# Modifying a minibinder against a Derxia cupin domain

The target was a cupin domain-containing protein from Derxia.

Target sequence: MPDTFPDLFWTSASNPASGWTPLRYTLDGAEHEFGEYTLLRERGSEGSVLQVGVWRCDKLGDTPFASEDGDETFLLLEGELLITEVASGRRHHYRAGDICTWTKGTRTVWTLTVPVRKMFVIADPAPVSP

Starting binder sequence: SRDSRERDEAIDTLRDWYVFSDESLAWLASISDEELDRAIEGAADISLERAEEEGDEAAREKYEAFRRYLRSRGR

The two are predicted to dock like this:
């Protein structure tokens, strides 16, 4: 298992010069590239999904997005972000300092008017081994 | 036509509204006038919508006044 996480994971958030990965996904048959992320953690101590990282994006306009890896909670660090739920049309506004939590698989459109950056935690409460 | 002073003022306004890293500010300084105009108008529209939803009349008046200011200079 190459995804080791020491008992105490400690890093400076100021070292993002490497490790940025384009966020790519397919949604409704269309491929998207939507910002880039770096991961500090990928798994919980018992092997479940627990992703912790930073995402940044300067792709302005509307991008469809769903968090397929798990439930996501994020703290917006830069800019302003509008998230629209596809099913209800409900619109949610975030600025730096605001926290959002949203359910795995929710279909959304993210609207960027300025560059954004967020710190995120993604957790999948996958079935616990009986 | 936008000169460099007007462009700097617009970016300074965004800096007053939002939090940006130096990297993001450099990116804003690098995009075209048309792209910056669209970004600023979009940002003002989104901020106005937020102010209306929160019932923040002072913020609403601020963003409306700024949007009128941008339009008067962008003509």
């Amino acid at each position: 298992m190459p995804d080791t996480f020491p008992d105490l994971f400690w890093t400076s958030a100021s070292n993002p010069a490497s490790g940025w990965t384009p966020l790519r996904y397919t949604l409704d048959g269309a491929e998207h590239e939507f910002g880039e992320y770096t991961l500090l953690r990928e798994r919980g101590s018992e092997g479940s999904v627990l992703q912790v990282g930073v995402w940044r994006c300067d792709k302005l306009g509307d991008t469809p997005f769903a968090s397929e890896d798990g439930d996501e909670t994020f703290l917006l660090l830069e800019g302003e972000l509008l998230i629209t739920e596809v099913a209800s049309g409900r619109r949610h506004h975030y600025r730096a300092g605001d926290i959002c939590t949203w359910t795995k698989g929710t279909r959304t459109v993210w609207t960027l008017t300025v560059p954004v950056r967020k710190m995120f935690v993604i957790a999948d409460p996958a079935p616990v081994s009986p | 036509s936008r000169d460099s002073r007007e462009r700097d003022e617009a970016i300074d306004t965004l800096r007053d509204w939002y939090v940006f890293s130096d990297e993001s500010l450099a990116w804003l300084a690098s995009i075209s006038d048309e792209e910056l105009d669209r970004a600023i108008e979009g940002a003002a529209d989104i901020s106005l919508e937020r102010a209306e939803e929160e019932g923040d009349e002072a913020a609403r008046e601020k963003y409306e006044a700024f949007r009128r200011y941008l339009r008067s200079r962008g003509r």

All structures and outcomes here were predicted by computer, not measured, and real binding may differ.

## Step 1: R50P

The starting binder served as the first parent sequence, the best design so far. R50P replaced its Arg50, in helix 3, which lay against the target's His93 and Arg95 and formed a salt bridge with Asp98. The variant ranked far lower and was discarded. It had no reliable docked structure, probably because proline disrupts helical hydrogen bonding and cannot reach as far as arginine.

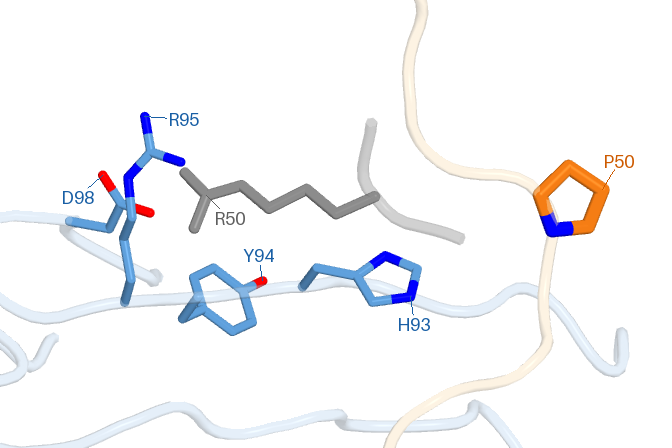
R50P overlaid on the parent's pose near His93, Arg95 and Asp98, with the old side chain gray, the new one orange and target residues blue. Throughout, dashed lines are the polar contacts of just the one model drawn; the text goes by what most predictions agree on, which may be fewer bonds.

## Step 2: S24E

Ser24, in binder helix 2, hydrogen-bonded to the target's Glu78 and rested on Pro115. S24E ranked far lower and was dropped. Its placement on the target was uncertain. A longer side chain may not have fitted here, and this one also brought negative charge toward Glu78.

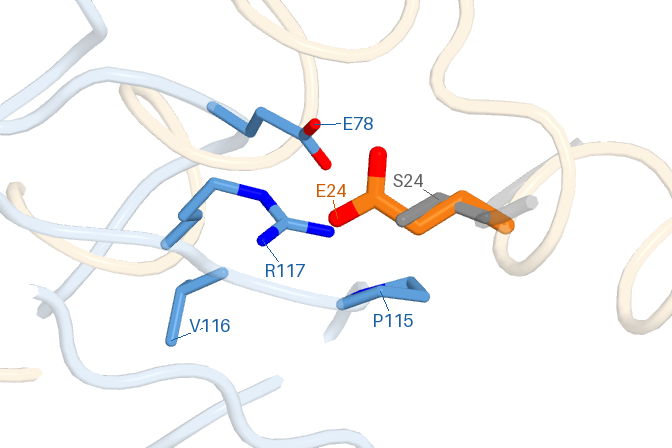
S24E overlaid on the parent's pose near target Glu78, Pro115 and Arg117.

## Step 3: V19G and A43S

The binder's loop residue Val19 made a backbone-to-backbone hydrogen bond with target Gly79 and packed against Ala96, while Ala43 in helix 3 only grazed Glu80, Thr113 and Val114. Together, V19G and A43S ranked lower, so neither was kept.

Ser43 hydrogen-bonded to Thr113, but Gly19 merely brushed Leu77 and Glu78. The Gly79 backbone bond passed to binder Tyr18, Phe20 gained packing, and the binder's Leu14 and Glu53 lost their contacts with Val114 and His93, respectively. Flexible glycine may have let the loop slip, although the two effects could not be separated.

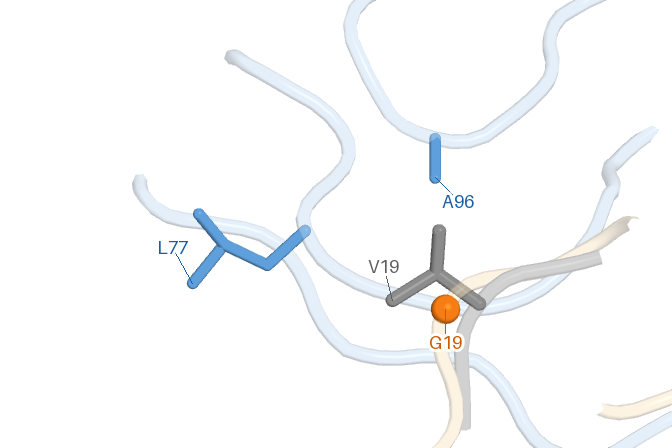
V19G beside target Leu77 and Ala96.

## Step 4: S21Y

Ser21, in the same binder loop, held the target's Glu78 through backbone and side-chain hydrogen bonds. With S21Y the design ranked far lower, and the parent sequence stood. No dependable complex emerged, suggesting that a large ring could not reproduce serine's close approach.

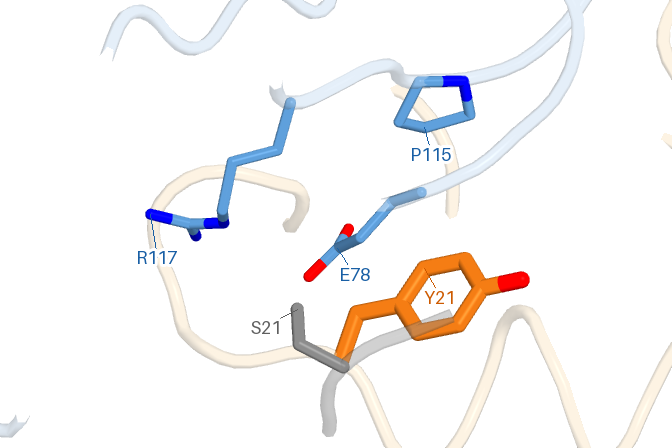
S21Y overlaid on the parent's pose near target Glu78, Pro115 and Arg117.

## Step 5: G42L

Gly42, in binder helix 3, made only glancing contact with target Thr113. G42L ranked far lower and was rejected. Leucine did pack against Thr113, so the contacts did not explain the decline.

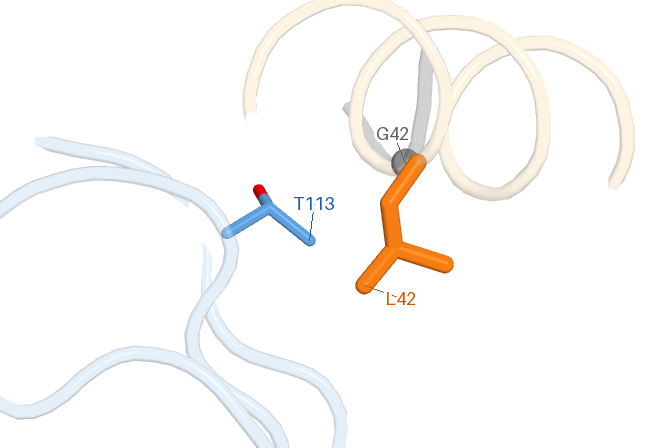
G42L beside target Thr113.

## Step 6: L14W

Leu14, in binder helix 1, made a hydrophobic contact with the target's Val114. The L14W variant ranked lower and was set aside. Tryptophan found no lasting contact with the target. The Gly79 backbone bond again moved from binder Val19 to Tyr18, which also reached Arg95. The bulky ring may have displaced the neighboring loop.

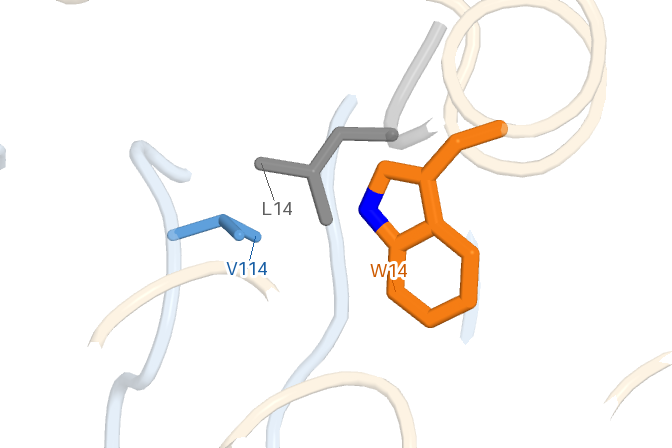
L14W near target Val114.

## Step 7: Y18F and R50E

The binder's loop residue Tyr18 packed against target Gly79, Glu80 and Val114 and hydrogen-bonded to Glu80. Y18F was paired with R50E, at the position touching His93, Arg95 and Asp98. The pair ranked far lower and was not retained.

The binder could not be placed with confidence. Phenylalanine lacked tyrosine's hydrogen-bonding hydroxyl, and glutamate put a negative charge near Asp98; either could have been responsible.

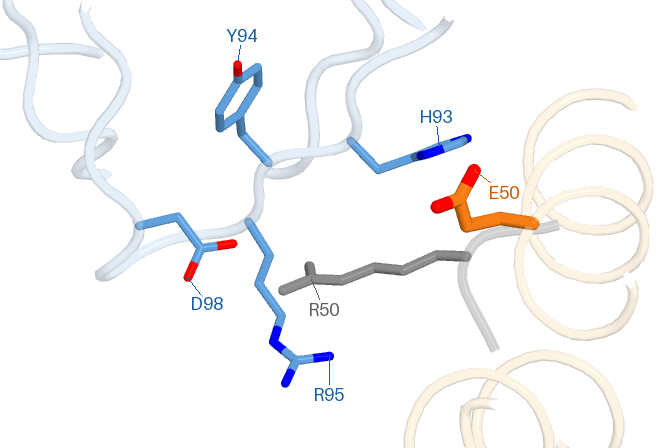
R50E overlaid on the parent's pose near target His93, Arg95 and Asp98.

## Step 8: R50Y

R50Y altered only the binder arginine that paired with target Asp98 and lay over His93 and the like-charged Arg95. The ranking was about level, and the parent sequence was kept.

Tyr50 preserved the packing and hydrogen-bonded to Asp98, while binder Tyr18 gained contact with Arg95. Positive charge was apparently dispensable when a polar ring covered the same surface.

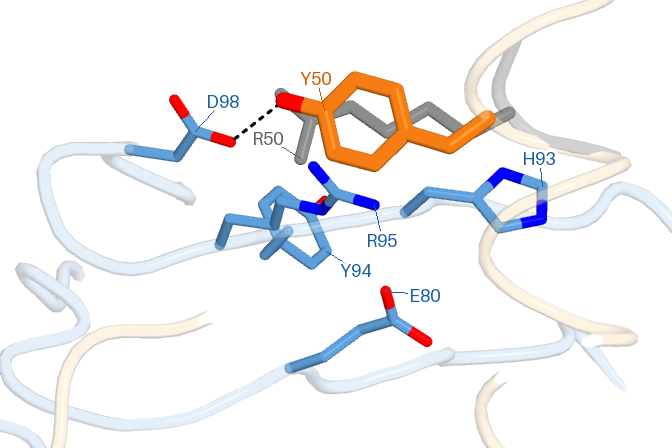
R50Y among target Glu80, His93, Arg95 and Asp98.

## Step 9: Y18R and R50D

Y18R replaced the binder ring lying on target Gly79, Glu80 and Val114, and R50D removed the salt-bridge partner of Asp98. This combination ranked far lower and was abandoned.

Its docking was unreliable. Arginine might have complemented Glu80 but lacked an aromatic face, while aspartate was short and liable to be repelled by Asp98. As in step 7, neither change could be singled out.

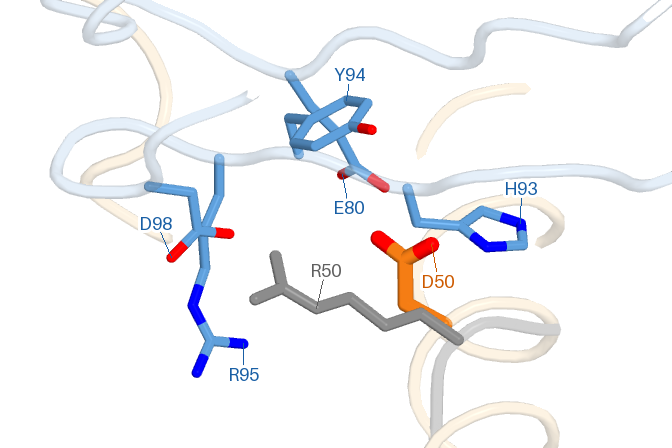
R50D overlaid on the parent's pose near target Glu80, His93, Arg95 and Asp98.

## Step 10: S21N

S21N substituted an amide for the binder hydroxyl that bonded to target Glu78. It ranked lower, so serine stayed. Asn21 retained the hydrogen bonds and added packing against Glu78, leaving no lost contact to blame. Since tyrosine had fared worse still, the site plausibly preferred a small residue.

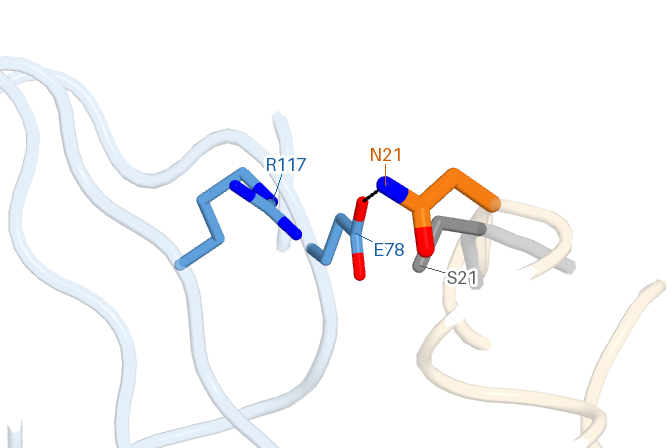
S21N beside target Glu78 and Arg117.

## Step 11: I46L and S47A

In binder helix 3, Ile46 packed against the target's Glu80, Leu82 and Thr113, and Ser47 hydrogen-bonded to Glu80. The design carrying I46L and S47A ranked higher and became the parent sequence.

Leu46 kept the earlier packing and extended it to His93. Ala47 scarcely touched Glu80, but binder Arg50 switched its salt bridge from Asp98 to Glu80. The broader packing, the new pairing or the greater helix propensity of leucine and alanine could have helped, so the gain belonged to the pair.

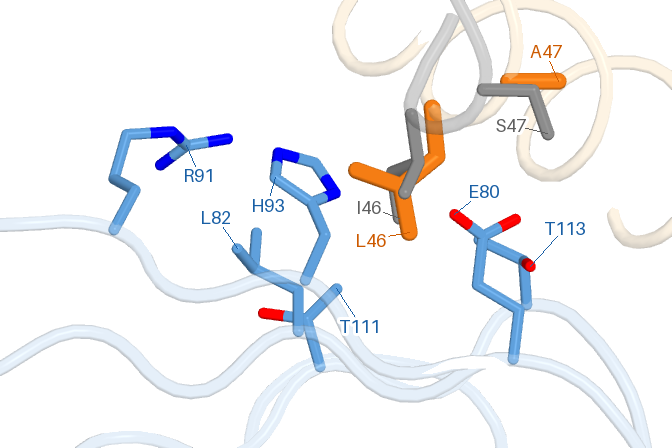
I46L and S47A near target Glu80, Leu82, His93 and Thr113.

## Step 12: L14F

L14F placed an aromatic ring where binder Leu14 met target Val114. The result ranked far lower and was discarded. No trustworthy arrangement of the two proteins was found. Together with step 6, this suggested that the site needed leucine's shape as well as its hydrophobicity.

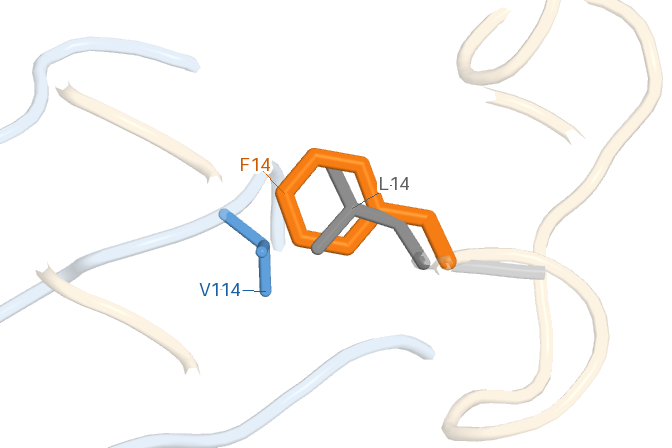
L14F near target Val114.

## Step 13: V19G and L46I

V19G removed the binder side chain resting on target Ala96, next to the Gly79 backbone bond. L46I restored isoleucine where leucine touched Glu80, Leu82, His93 and Thr113. The variant ranked far lower, and both changes were dropped.

Its binding geometry was uncertain. A looser loop and reduced reach toward His93 were both plausible causes, but their contributions were not separated.

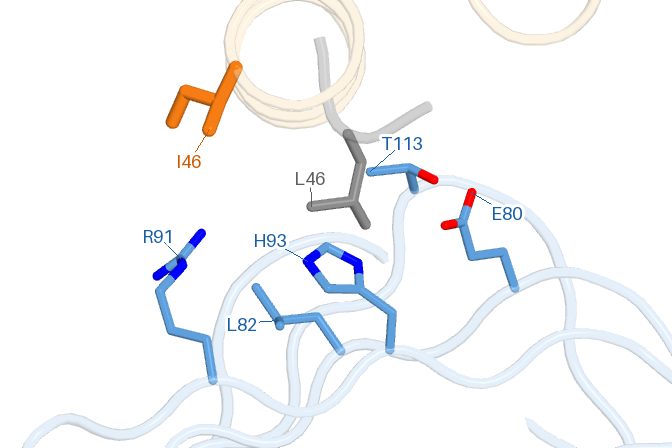
L46I overlaid on the parent's pose near target Glu80, Leu82, His93 and Thr113.

## Step 14: F66Y

Phe66, in binder helix 4, had no persistent contact with the target. F66Y ranked higher and was carried forward into the parent sequence. Tyr66 also stayed clear of the target, so interface contacts offered no explanation. The added hydroxyl may have acted within the binder's own fold.

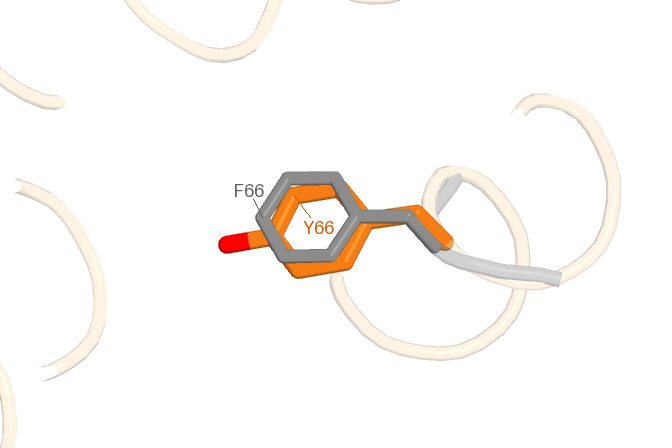
F66Y, with no target residue close enough to be drawn.

## Step 15: R50H

Binder Arg50 now formed a salt bridge with target Glu80 while still lying against His93 and Arg95. R50H left the ranking essentially unchanged and was not adopted. Histidine maintained the packing and hydrogen-bonded to Glu80. Like tyrosine, it seemed to trade the salt bridge for a hydrogen bond and relief from repulsion by Arg95.

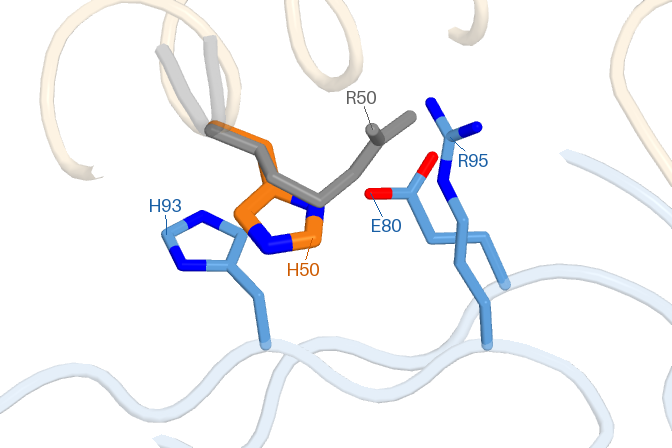
R50H among target Glu80, His93 and Arg95.

## Step 16: V19H

V19H changed only the binder valine that touched target Ala96 and bonded through its backbone to Gly79. It ranked far lower, and valine remained.

His19 lost the backbone bond and only skimmed Glu78 and Ala96, although binder Phe20 gained contact with Pro115. Valine's branched side chain favors an extended backbone and may have positioned the loop in a way that neither histidine nor glycine could.

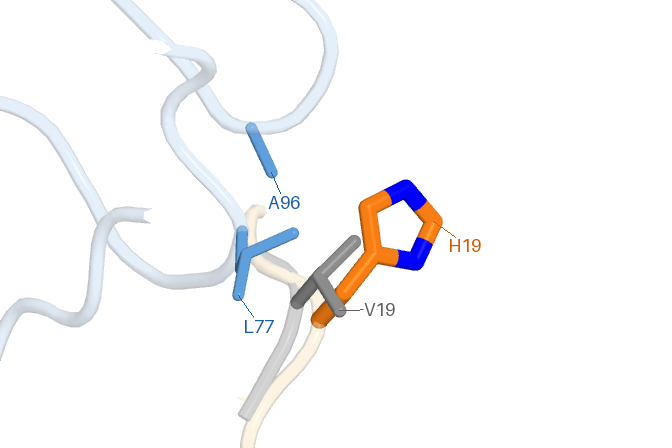
V19H beside target Leu77 and Ala96.

## Step 17: L14W and S24R

L14W enlarged the binder residue on target Val114, and S24R replaced the serine that contacted Glu78 and Pro115. The two together ranked far lower and were rejected.

The predicted complex was unreliable. Tryptophan had already lowered the ranking of an earlier parent, so arginine's share was unclear. Any attraction to Glu78 did not rescue the design, consistent with limited room at position 24.

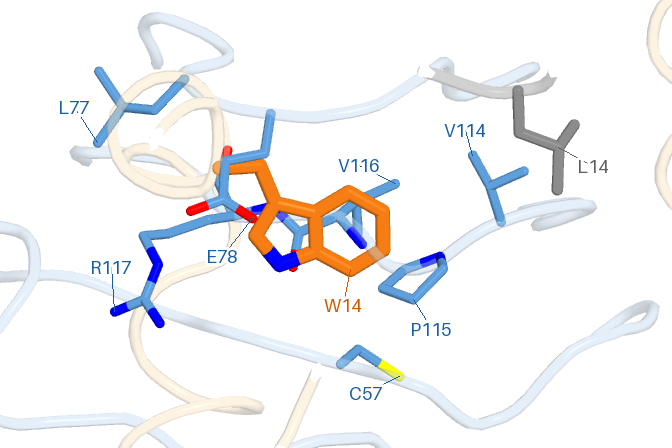
L14W overlaid on the parent's pose near target Leu77, Glu78, Val114 and Pro115.

## Step 18: S21Y

S21Y was applied to the updated parent sequence, again replacing the binder serine bonded to target Glu78. It ranked far lower and was not kept. As in step 4, docking was uncertain; the changes in helices 3 and 4 had apparently made no room for tyrosine in this loop.

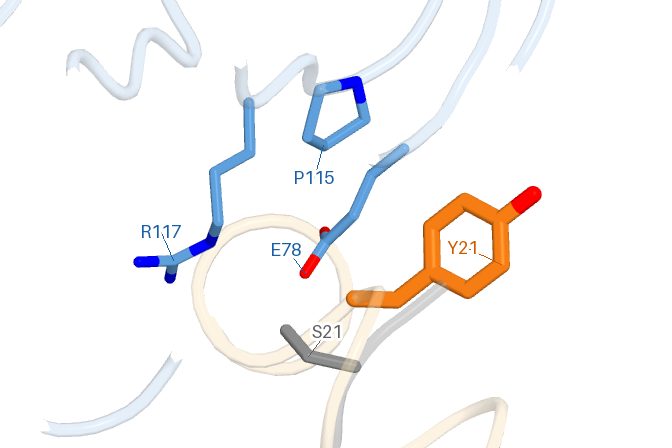
S21Y overlaid on the updated parent's pose near target Glu78, Pro115 and Arg117.

## Step 19: E49Y

Glu49, in binder helix 3, formed a salt bridge with the target's Arg91 and both packed against and hydrogen-bonded to His93. E49Y ranked far lower, leaving the parent sequence in place. No convincing docked structure resulted, possibly because neutral, bulky tyrosine could not replace the charge pairing with Arg91.

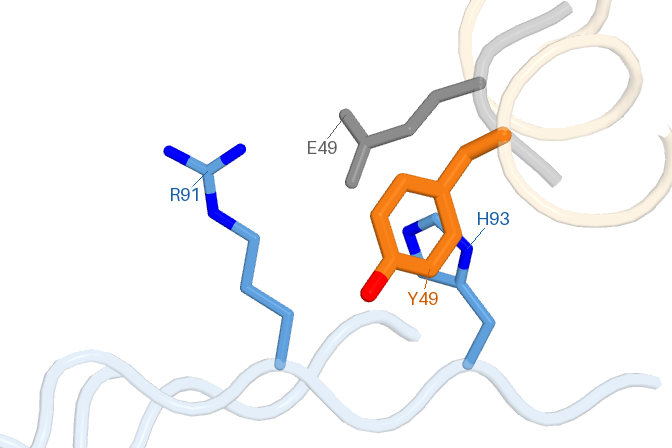
E49Y overlaid on the parent's pose near target Arg91 and His93.

## The final design

The best design was the one from step 14, carrying I46L, S47A and F66Y. It ranked far higher than the starting binder, and its interface was predicted with confidence.

Final binder sequence: SRDSRERDEAIDTLRDWYVFSDESLAWLASISDEELDRAIEGAADLALERAEEEGDEAAREKYEAYRRYLRSRGR

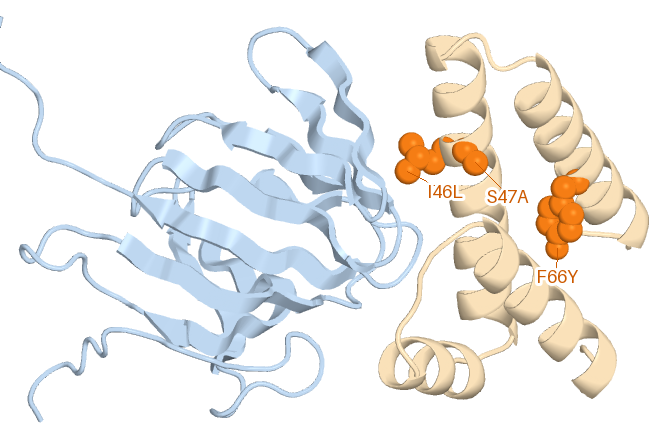
The final complex, with the target pale blue, the binder pale orange and the side chains that differ from the start as orange spheres.

## What the target wanted from a binder

Around the target's Val114 and Pro115, the predictions favored hydrophobic cover from binder Leu14, Phe20, Trp27 and Leu28, with leucine preferred to aromatic residues at position 14. The adjoining stretch from Glu78 to Glu80 called for closely placed hydrogen bonds: Tyr18 to Glu80, the Val19 backbone to Gly79, and small serines at positions 21 and 24 to Glu78. Larger residues at those serines, and glycine or histidine at 19, appeared only in lower-ranked designs. So did replacements of Tyr18, though these were never tested alone.

Along helix 3, the predictions favored Leu46 together with Ala47, and glycine over leucine at 42. Position 50 accepted arginine, tyrosine or histidine, each able to lie on His93 and Arg95 while bonding to a target carboxylate. Proline there was disfavored, and acidic residues were suspect, although they came only with Tyr18 changes.

Binder glutamates met the target's arginines: Glu49 paired with Arg91, Glu23 with Arg56 and Arg117, and Glu54 with Arg95. Only Glu49 was varied, and the predictions favored keeping it over tyrosine. Away from the interface they preferred tyrosine at 66. Added bulk at the interface was generally best avoided, even where it created a new contact.